User: How does this minibinder sit on its target, an alpha/beta hydrolase from Flavobacteriaceae?

Target: MGVNPNKIGIQGSSAGGHLAATTGTHYTKSYIDNPLKTNLRPDFMILTYPVISMTDELTHMGSRNNLLGKNASAEEIKEFSNELHVTSETPPTFITHAIDDNDVIVQNSLVFIAALQKNKVPVESFFYANGGHGFGMDNPTSDVQWIAHCIDWILKINKK

Starting design: MKRALAAVLEAIQALREEPDDDDPVEVGSADDDGDFDLDGSLFDRFARLRFRDAPVAVFRLRN

Folding the sequences together gives this model.
Amino acid sequence: MGVNPNKIGIQGSSAGGHLAATTGTHYTKSYIDNPLKTNLRPDFMILTYPVISMTDELTHMGSRNNLLGKNASAEEIKEFSNELHVTSETPPTFITHAIDDNDVIVQNSLVFIAALQKNKVPVESFFYANGGHGFGMDNPTSDVQWIAHCIDWILKINKK
Amino acid sequence: MKRALAAVLEAIQALREEPDDDDPVEVGSADDDGDFDLDGSLFDRFARLRFRDAPVAVFRLRN
């Protein structure tokens, strides 16, 4: 009773975080047939240690190669660097990341948060000092687990 | 990239077009790193997709 019904959330981890964020920034483009004109915008996003940028400086090269191919053009890199495509319509976002992540550097989350804030999109974040990449639902280096904060946030942003 | 994005958008489309009355439903392929797992009392639809190493979950909040 305390939340709006039928809200659609999207969650992505690592390279899946890039795909989830791209869904939230690119949903208006004609990627699929939509004869009923169904709203394709996710209502909120949850990004865990996400790839965001495809730039040489910030990207995880393995993820870029898998998602764009090894010979991605400068145009493709800009198109799918999601920090460059946040608008005021980008869904509210929760992000969690460990600062010591050596695979997907935390600057990916930081540049997306900055873009969300610049566009006045609600954003919540939970950063760990430790845990490395891919800690999942439970970061064993901390007594505080991000999923509880994420659930509270989901309930808050979807409150009737 | 475009095929992966289309698959995720199709999952959102399907979840919005389904009736508001059902048990959780999984669409898409098997979950190798299904670490993201919400309490079932929170959602009534769930779709898990994986394109290469890019796991994504799409879910609909329960009434």

Advisor: Its first helix lies along a largely hydrophobic stretch that includes target Leu19, Tyr31, Ile32 and Leu40. Its third strand pairs with the target strand around Gly9 and Gln11, while binder Phe36 reaches from a loop to target Trp146 and Ile147. All structures here are computed, and changes in binding come from a prediction model's rating of each interface, not from measurement. Each variant is built on and compared with the reference, the best design so far.

User: What does Glu17Arg/Asp35Tyr/Phe51Tyr/Val56Tyr do?

Advisor: Glu17 hydrogen-bonds to target Thr38, and Val56 rests against target Ile10, Gly16 and Leu19. Asp35 and Phe51 only graze the target. This variant is predicted to weaken binding. Tyr51 gains contact with target Leu67, but Arg17 loses the hydrogen bond and Tyr56 leaves Ile10, losses that may outweigh the gain.

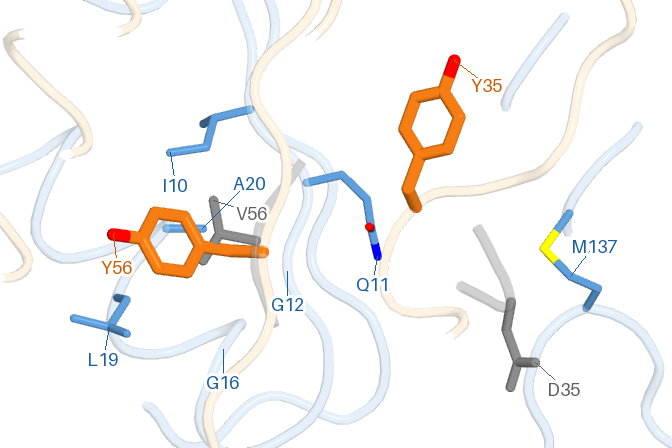
Val56Tyr and Asp35Tyr near target Ile10, Gln11, Leu19 and Met137, with old side chains gray, new ones orange and target residues blue. Each close-up shows one of several predicted models, with close polar atoms joined by dashes; only those that persist from model to model count as bonds in the text.

User: And Ala4Arg/Ala57Phe?

Advisor: Ala4 touches target Leu19, and Ala57 pairs through its backbone with target Gln11. Predicted affinity is higher, making this the reference. Arg4 extends to target Leu67 and hydrogen-bonds to target Asn66, while Phe57 keeps the pairing. Arginine's reach may help, though neither mutation is tested alone.

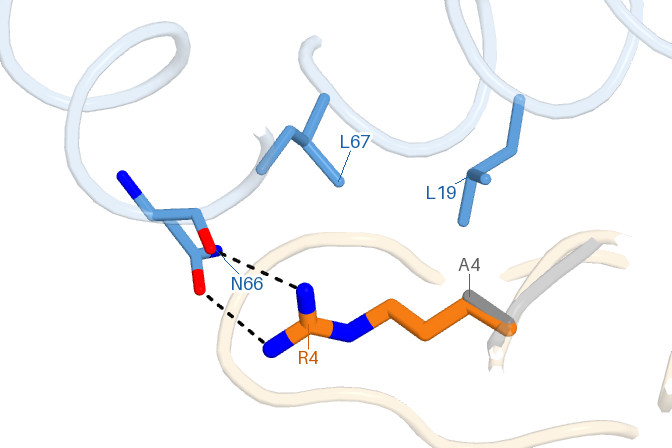
Ala4Arg beside target Leu19, Asn66 and Leu67.

User: How about Lys2Phe/Ala54Leu?

Advisor: Lys2 lies against target Tyr31, and Ala54 against target Ala15. The pair is inferior by the score. Phe2 adds target Phe80, but Leu54 only skims Ala15, and binder Met1 loses its backbone bond to target Leu67. Leucine may fit poorly where alanine sits.

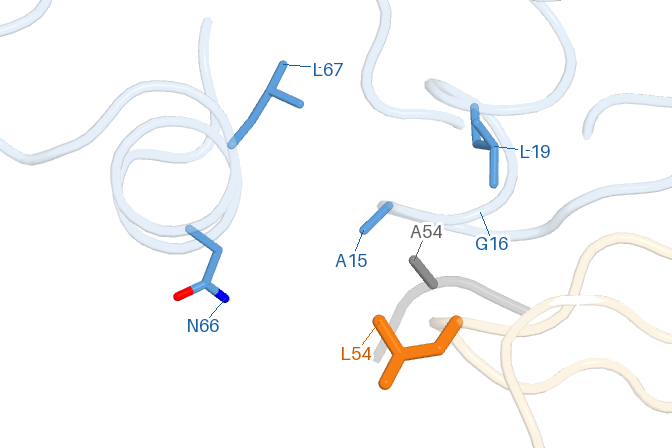
Ala54Leu near target Ala15, Gly16 and Leu19.

User: What happens with Lys2Ile/Glu17Asn?

Advisor: Lys2 contacts target Tyr31; Glu17 touches target Leu36 besides bonding to Thr38. This is expected to be a much weaker binder. Both new residues keep a partner, Tyr31 and Thr38 respectively, but the shorter Asn17 misses Leu36, and binder Met1 and Arg4 lose bonds to the target backbone. These shifts only partly explain so large a drop.

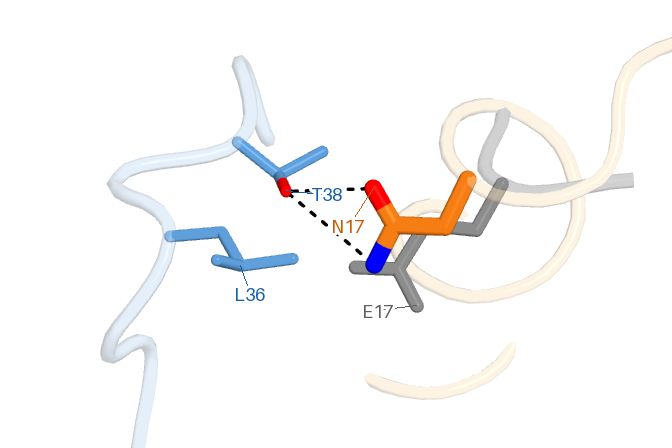
Glu17Asn beside target Leu36 and Thr38.

User: What of Arg16Lys/Glu17Arg/Phe36Gln/Asn63Glu?

Advisor: Arg16 forms a salt bridge with target Asp43, Glu17 bonds to target Thr38, Phe36 nestles against target Trp146 and Ile147, and Asn63 touches target Pro5. The combination is predicted to be harmful. Glu63 keeps its contact, but the salt bridge, hydrogen bond and aromatic packing all disappear, and any could be responsible.

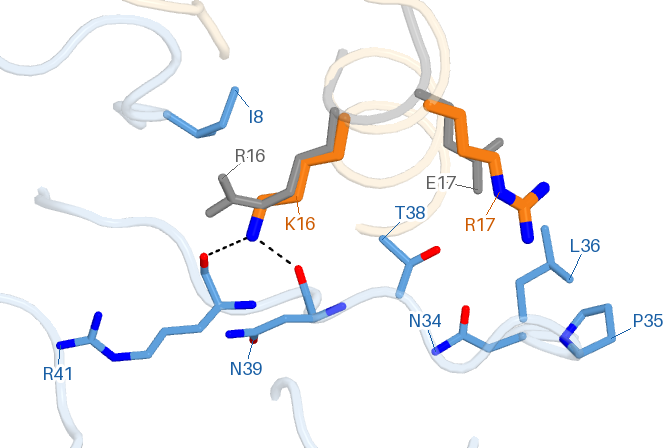
Arg16Lys and Glu17Arg near target Thr38, Asn39 and Arg41.

User: How does Leu5Met/Phe36Tyr compare?

Advisor: Leu5 meets target Thr22, Thr23 and Tyr31, while Phe36 occupies the patch around target Trp146. Predicted affinity is far lower. Met5 keeps those partners and adds target Leu19, but Tyr36 has no lasting contact. Its hydroxyl may be poorly accommodated among nonpolar side chains.

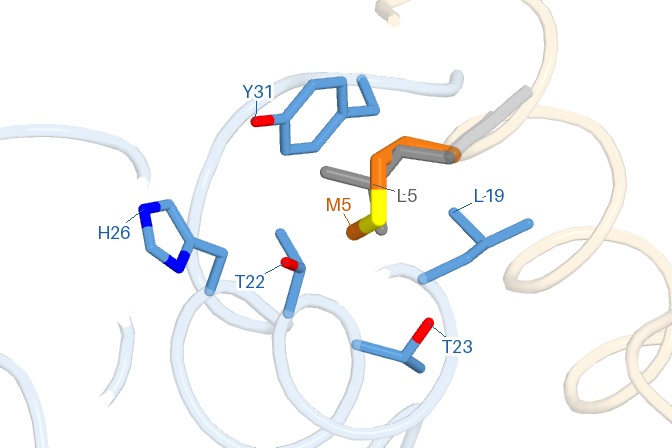
Leu5Met among target Leu19, Thr22, Thr23 and Tyr31.

User: And Phe36Thr/Ala54Trp?

Advisor: Phe36 covers target Met137, Trp146 and Ile147; Ala54 touches target Ala15. Binding is predicted to weaken. Trp54 gains target Asn66 and Leu67, but Thr36 comes away from its patch, probably being too small to replace the ring.

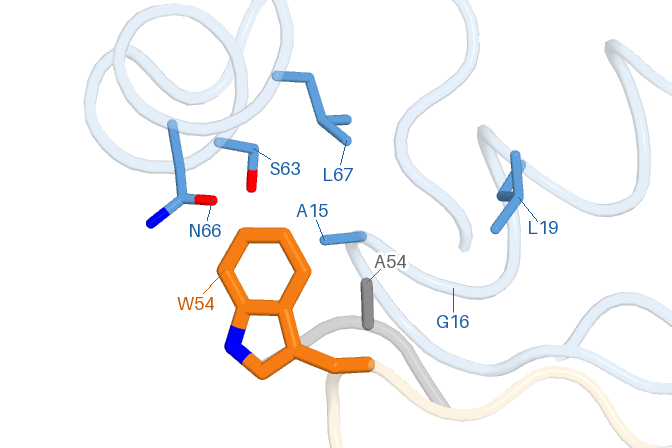
Ala54Trp near target Ala15, Asn66 and Leu67.

User: What about Leu15Met/Glu17Lys/Asp20Asn/Val58Leu?

Advisor: Leu15 and Val58 touch target Ile8 and Ile10 respectively, while Glu17 and Asp20 hydrogen-bond to target Thr38 and Asn6. The model expects a weaker binder. The hydrophobic replacements keep their partners, but both hydrogen bonds vanish, as do those from binder Arg4 to target Asn66. Removing the acidic groups is a plausible cause.

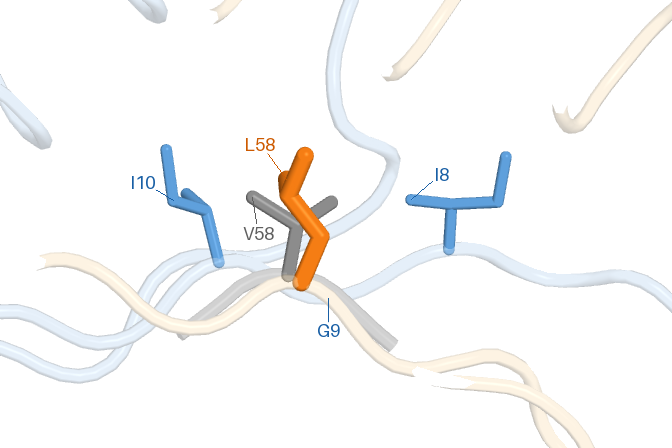
Val58Leu beside target Ile8, Gly9 and Ile10.

User: What comes of Arg4Ala/Gln13Arg?

Advisor: Arg4 bonds to target Asn66, and Gln13 to target Asn34 and the Asp33 backbone. Predicted affinity is about the same, so the reference stays. Ala4 retains only target Leu19; Arg13 drops Asn34 but keeps the backbone bond and packing. Either Arg4 matters little or Arg13 offsets its loss.

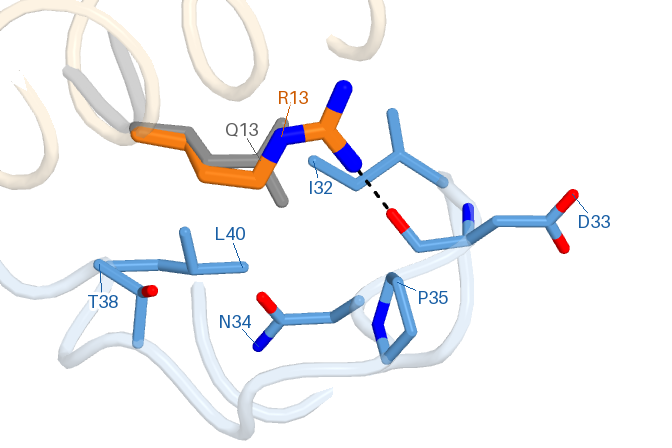
Gln13Arg near target Ile32, Asp33, Asn34 and Leu40.

User: And Ile12Gln/Asp20Arg/Phe59Asn/Leu61Asn?

Advisor: Ile12 fits among target Ile8, Leu40 and Pro42, and Asp20 bonds to target Asn6. Phe59 and Leu61 pair with the target strand and cover target Phe44. This variant is far inferior by the score, and the model cannot place it reliably. Turning these hydrophobic side chains polar probably undermines both helix and strand contacts.

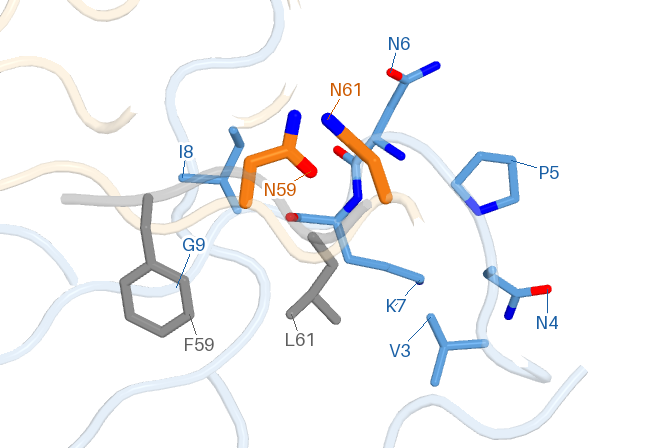
Leu61Asn and Phe59Asn, overlaid on the reference pose, near target Asn6, Lys7, Ile8 and Gly9.

User: How does Leu15Val/Asp35Gln/Phe36Ala/Phe57Met fare?

Advisor: Leu15 touches target Ile8, Asp35 brushes target Met137, Phe36 sits against target Trp146, and Phe57 pairs with target Gln11. The set is predicted to be very harmful. Val15 and Met57 preserve their contacts, whereas Gln35 and Ala36 hold none, again suggesting that the Phe36 ring matters.

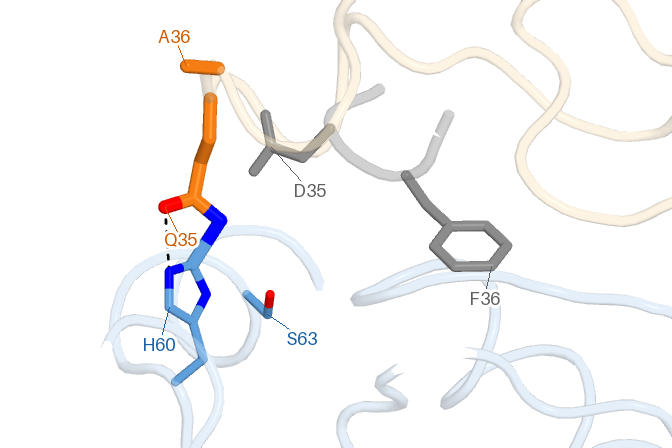
Phe36Ala and Asp35Gln, with the reference binder overlaid on the new pose, near target His60 and Ser63.

User: What does Leu9Asn/Ile12Ser do?

Advisor: Leu9 lies against target Tyr27, Tyr31 and Ile32, and Ile12 against target Ile8, Leu40 and Pro42. Predicted affinity is lower. Asn9 gains a bond to the Tyr31 backbone but leaves Tyr27, and Ser12 only grazes Leu40. The new bond apparently cannot repay the lost hydrophobic burial.

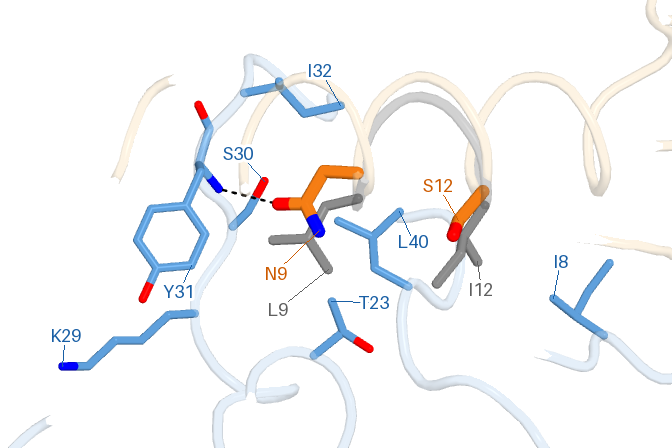
Leu9Asn and Ile12Ser near target Ile8, Tyr31, Ile32 and Leu40.

User: And Ala6Ser/Ile12Ser/Val56Ala/Phe59Arg?

Advisor: Ala6 skims target Tyr31. Ile12, Val56 and Phe59 engage hydrophobic sites at target Leu40, Ile10 and Phe44 respectively. This is expected to be a far weaker binder, with no dependable placement. Shrinking nonpolar side chains while bringing a charge to the Phe44 patch probably removes too much support.

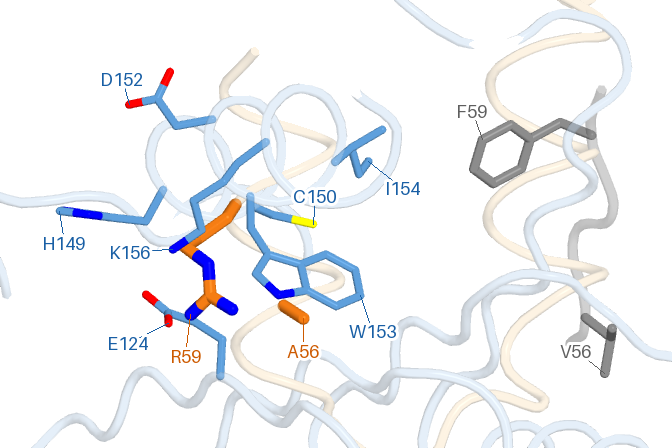
Phe59Arg and Val56Ala, overlaid on the reference pose, near target Cys150, Trp153 and Ile154.

User: What about Phe36Ser/Arg52Glu?

Advisor: Phe36 contacts the target Trp146 patch, and Arg52's backbone bonds to target Asn66. The pair is predicted to weaken binding sharply. Ser36 makes no stable contact, and Glu52 loses the bond, merely brushing target Ser13. Losing the ring is a likely contributor, as in the other Phe36 variants.

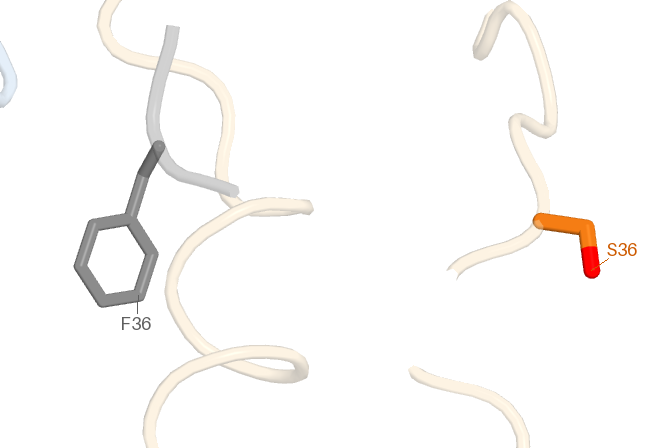
Phe36Ser, with the reference binder overlaid on the new pose and no target residue near enough to draw.

User: How about Arg4Tyr/Asn63Gln?

Advisor: Arg4 touches target Leu19 and Leu67 and bonds to Asn66; Asn63 touches target Pro5. These mutations are predicted to be harmless, leaving the reference in place. Tyr4 keeps both leucines without the hydrogen bonds, and Gln63 bonds to target Asn6. Arg4's polar contacts therefore look dispensable.

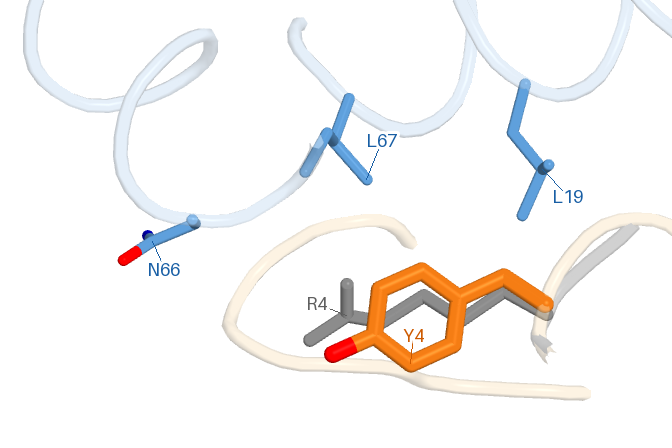
Arg4Tyr beside target Leu19, Asn66 and Leu67.

User: And Lys2Arg/Val8Ile/Gln13Arg/Asp53Gly?

Advisor: Lys2 touches target Tyr31, Val8 touches target Thr23, Gln13 bonds to target Asp33 and Asn34, and Asp53 only skims the surface. The variant is predicted to strengthen binding and becomes the reference. Binder Ile8 now reaches target Leu19 too, Arg13 gives up the Asn34 bond, and Arg2 and Gly53 sit much like their predecessors. Isoleucine's extra carbon may improve the fit, but no mutation is isolated.

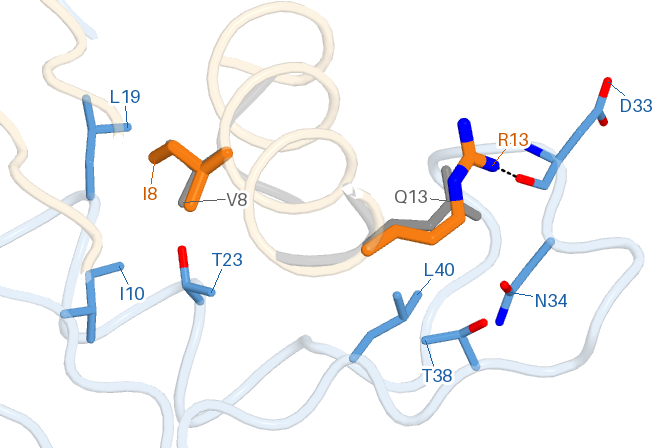
Gln13Arg and Val8Ile near target Leu19, Thr23, Asp33 and Leu40.

User: What happens with Ser29Asp/Arg52Pro?

Advisor: Ser29 has no regular target partner, and Arg52 bonds to target Asn66 through its backbone. The score is essentially unchanged, and the reference stands. Asp29 stays clear of the target, and Pro52 keeps the bond, suggesting that it does not need arginine's side chain.

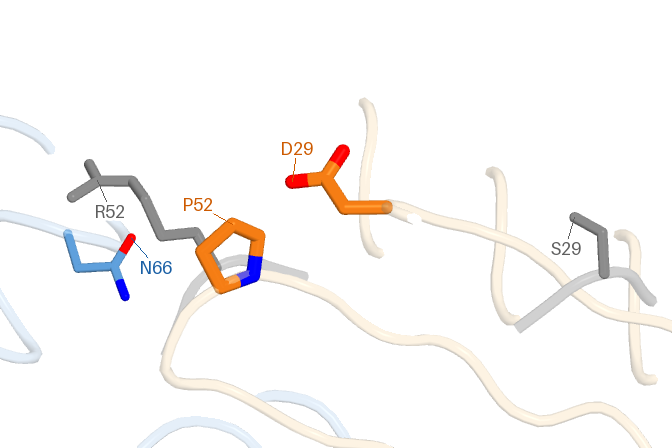
Arg52Pro and Ser29Asp, with target Asn66.

User: What about Ala54Gly/Arg60Lys?

Advisor: Ala54 touches target Ala15, and Arg60 lies along target Asn6 and Ile8. Predicted affinity falls steeply. Lys60 keeps both partners, but Gly54 loses contact, and binder Met1 and Phe51 leave target Leu19. Glycine, following Gly53, may make the loop too flexible.

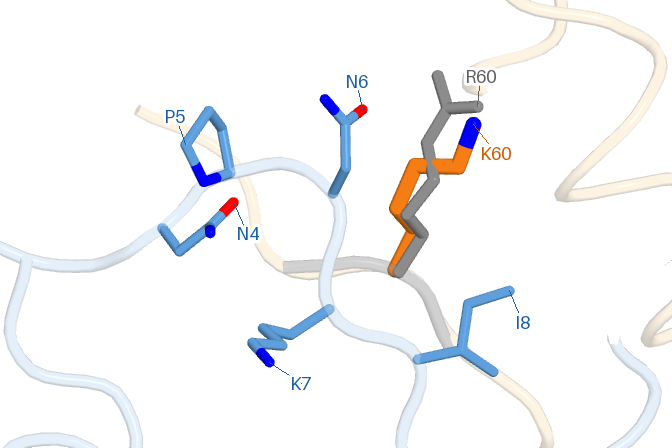
Arg60Lys beside target Asn6, Lys7 and Ile8.

User: Which design comes out best overall?

Advisor: The one carrying Lys2Arg/Ala4Arg/Val8Ile/Gln13Arg/Asp53Gly/Ala57Phe, which has a confidently modelled interface and higher predicted affinity than the start.

Final design: MRRRLAAILEAIRALREEPDDDDPVEVGSADDDGDFDLDGSLFDRFARLRFRGAPVFVFRLRN

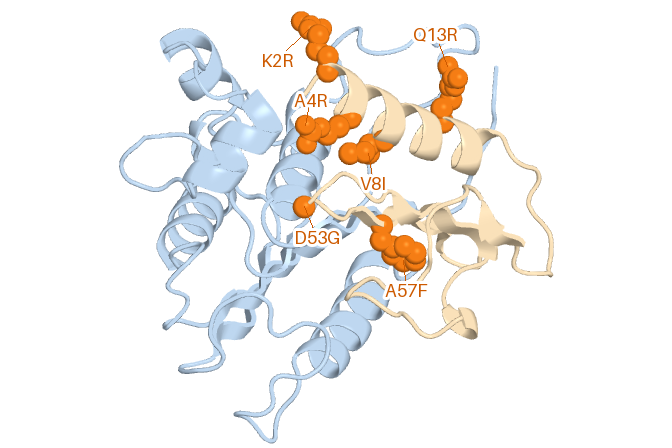
The final complex, with the target pale blue, the binder pale orange and side chains that differ from the start as orange spheres.

User: What does this target want from a binder?

Advisor: The predictions favor a hydrophobic helix face, with binder Leu5, Ile8, Leu9 and Ile12 covering the surface from target Leu19 to Leu40. They also favor a strand that pairs with the target's backbone and presents nonpolar Val56, Phe59 and Leu61 to target Ile10, Phe44 and Ile154.

Binder Phe36 appears to need its plain aromatic ring against target Trp146 and Ile147. At the helix's end, the predictions favor Arg16 for target Asp43 and Glu17 for target Thr38 and Leu36. In the loop before the strand, alanine at binder position 54 fares better than larger residues or glycine. Binder positions 4, 13 and 29 seem more tolerant, as does 52 while its backbone bond survives.

Since mutations always come in groups, individual roles remain inferences. The pattern argues against polar or smaller residues at the hydrophobic anchors, against replacing Phe36 or Glu17, and against trusting a new contact to make up for a lost one.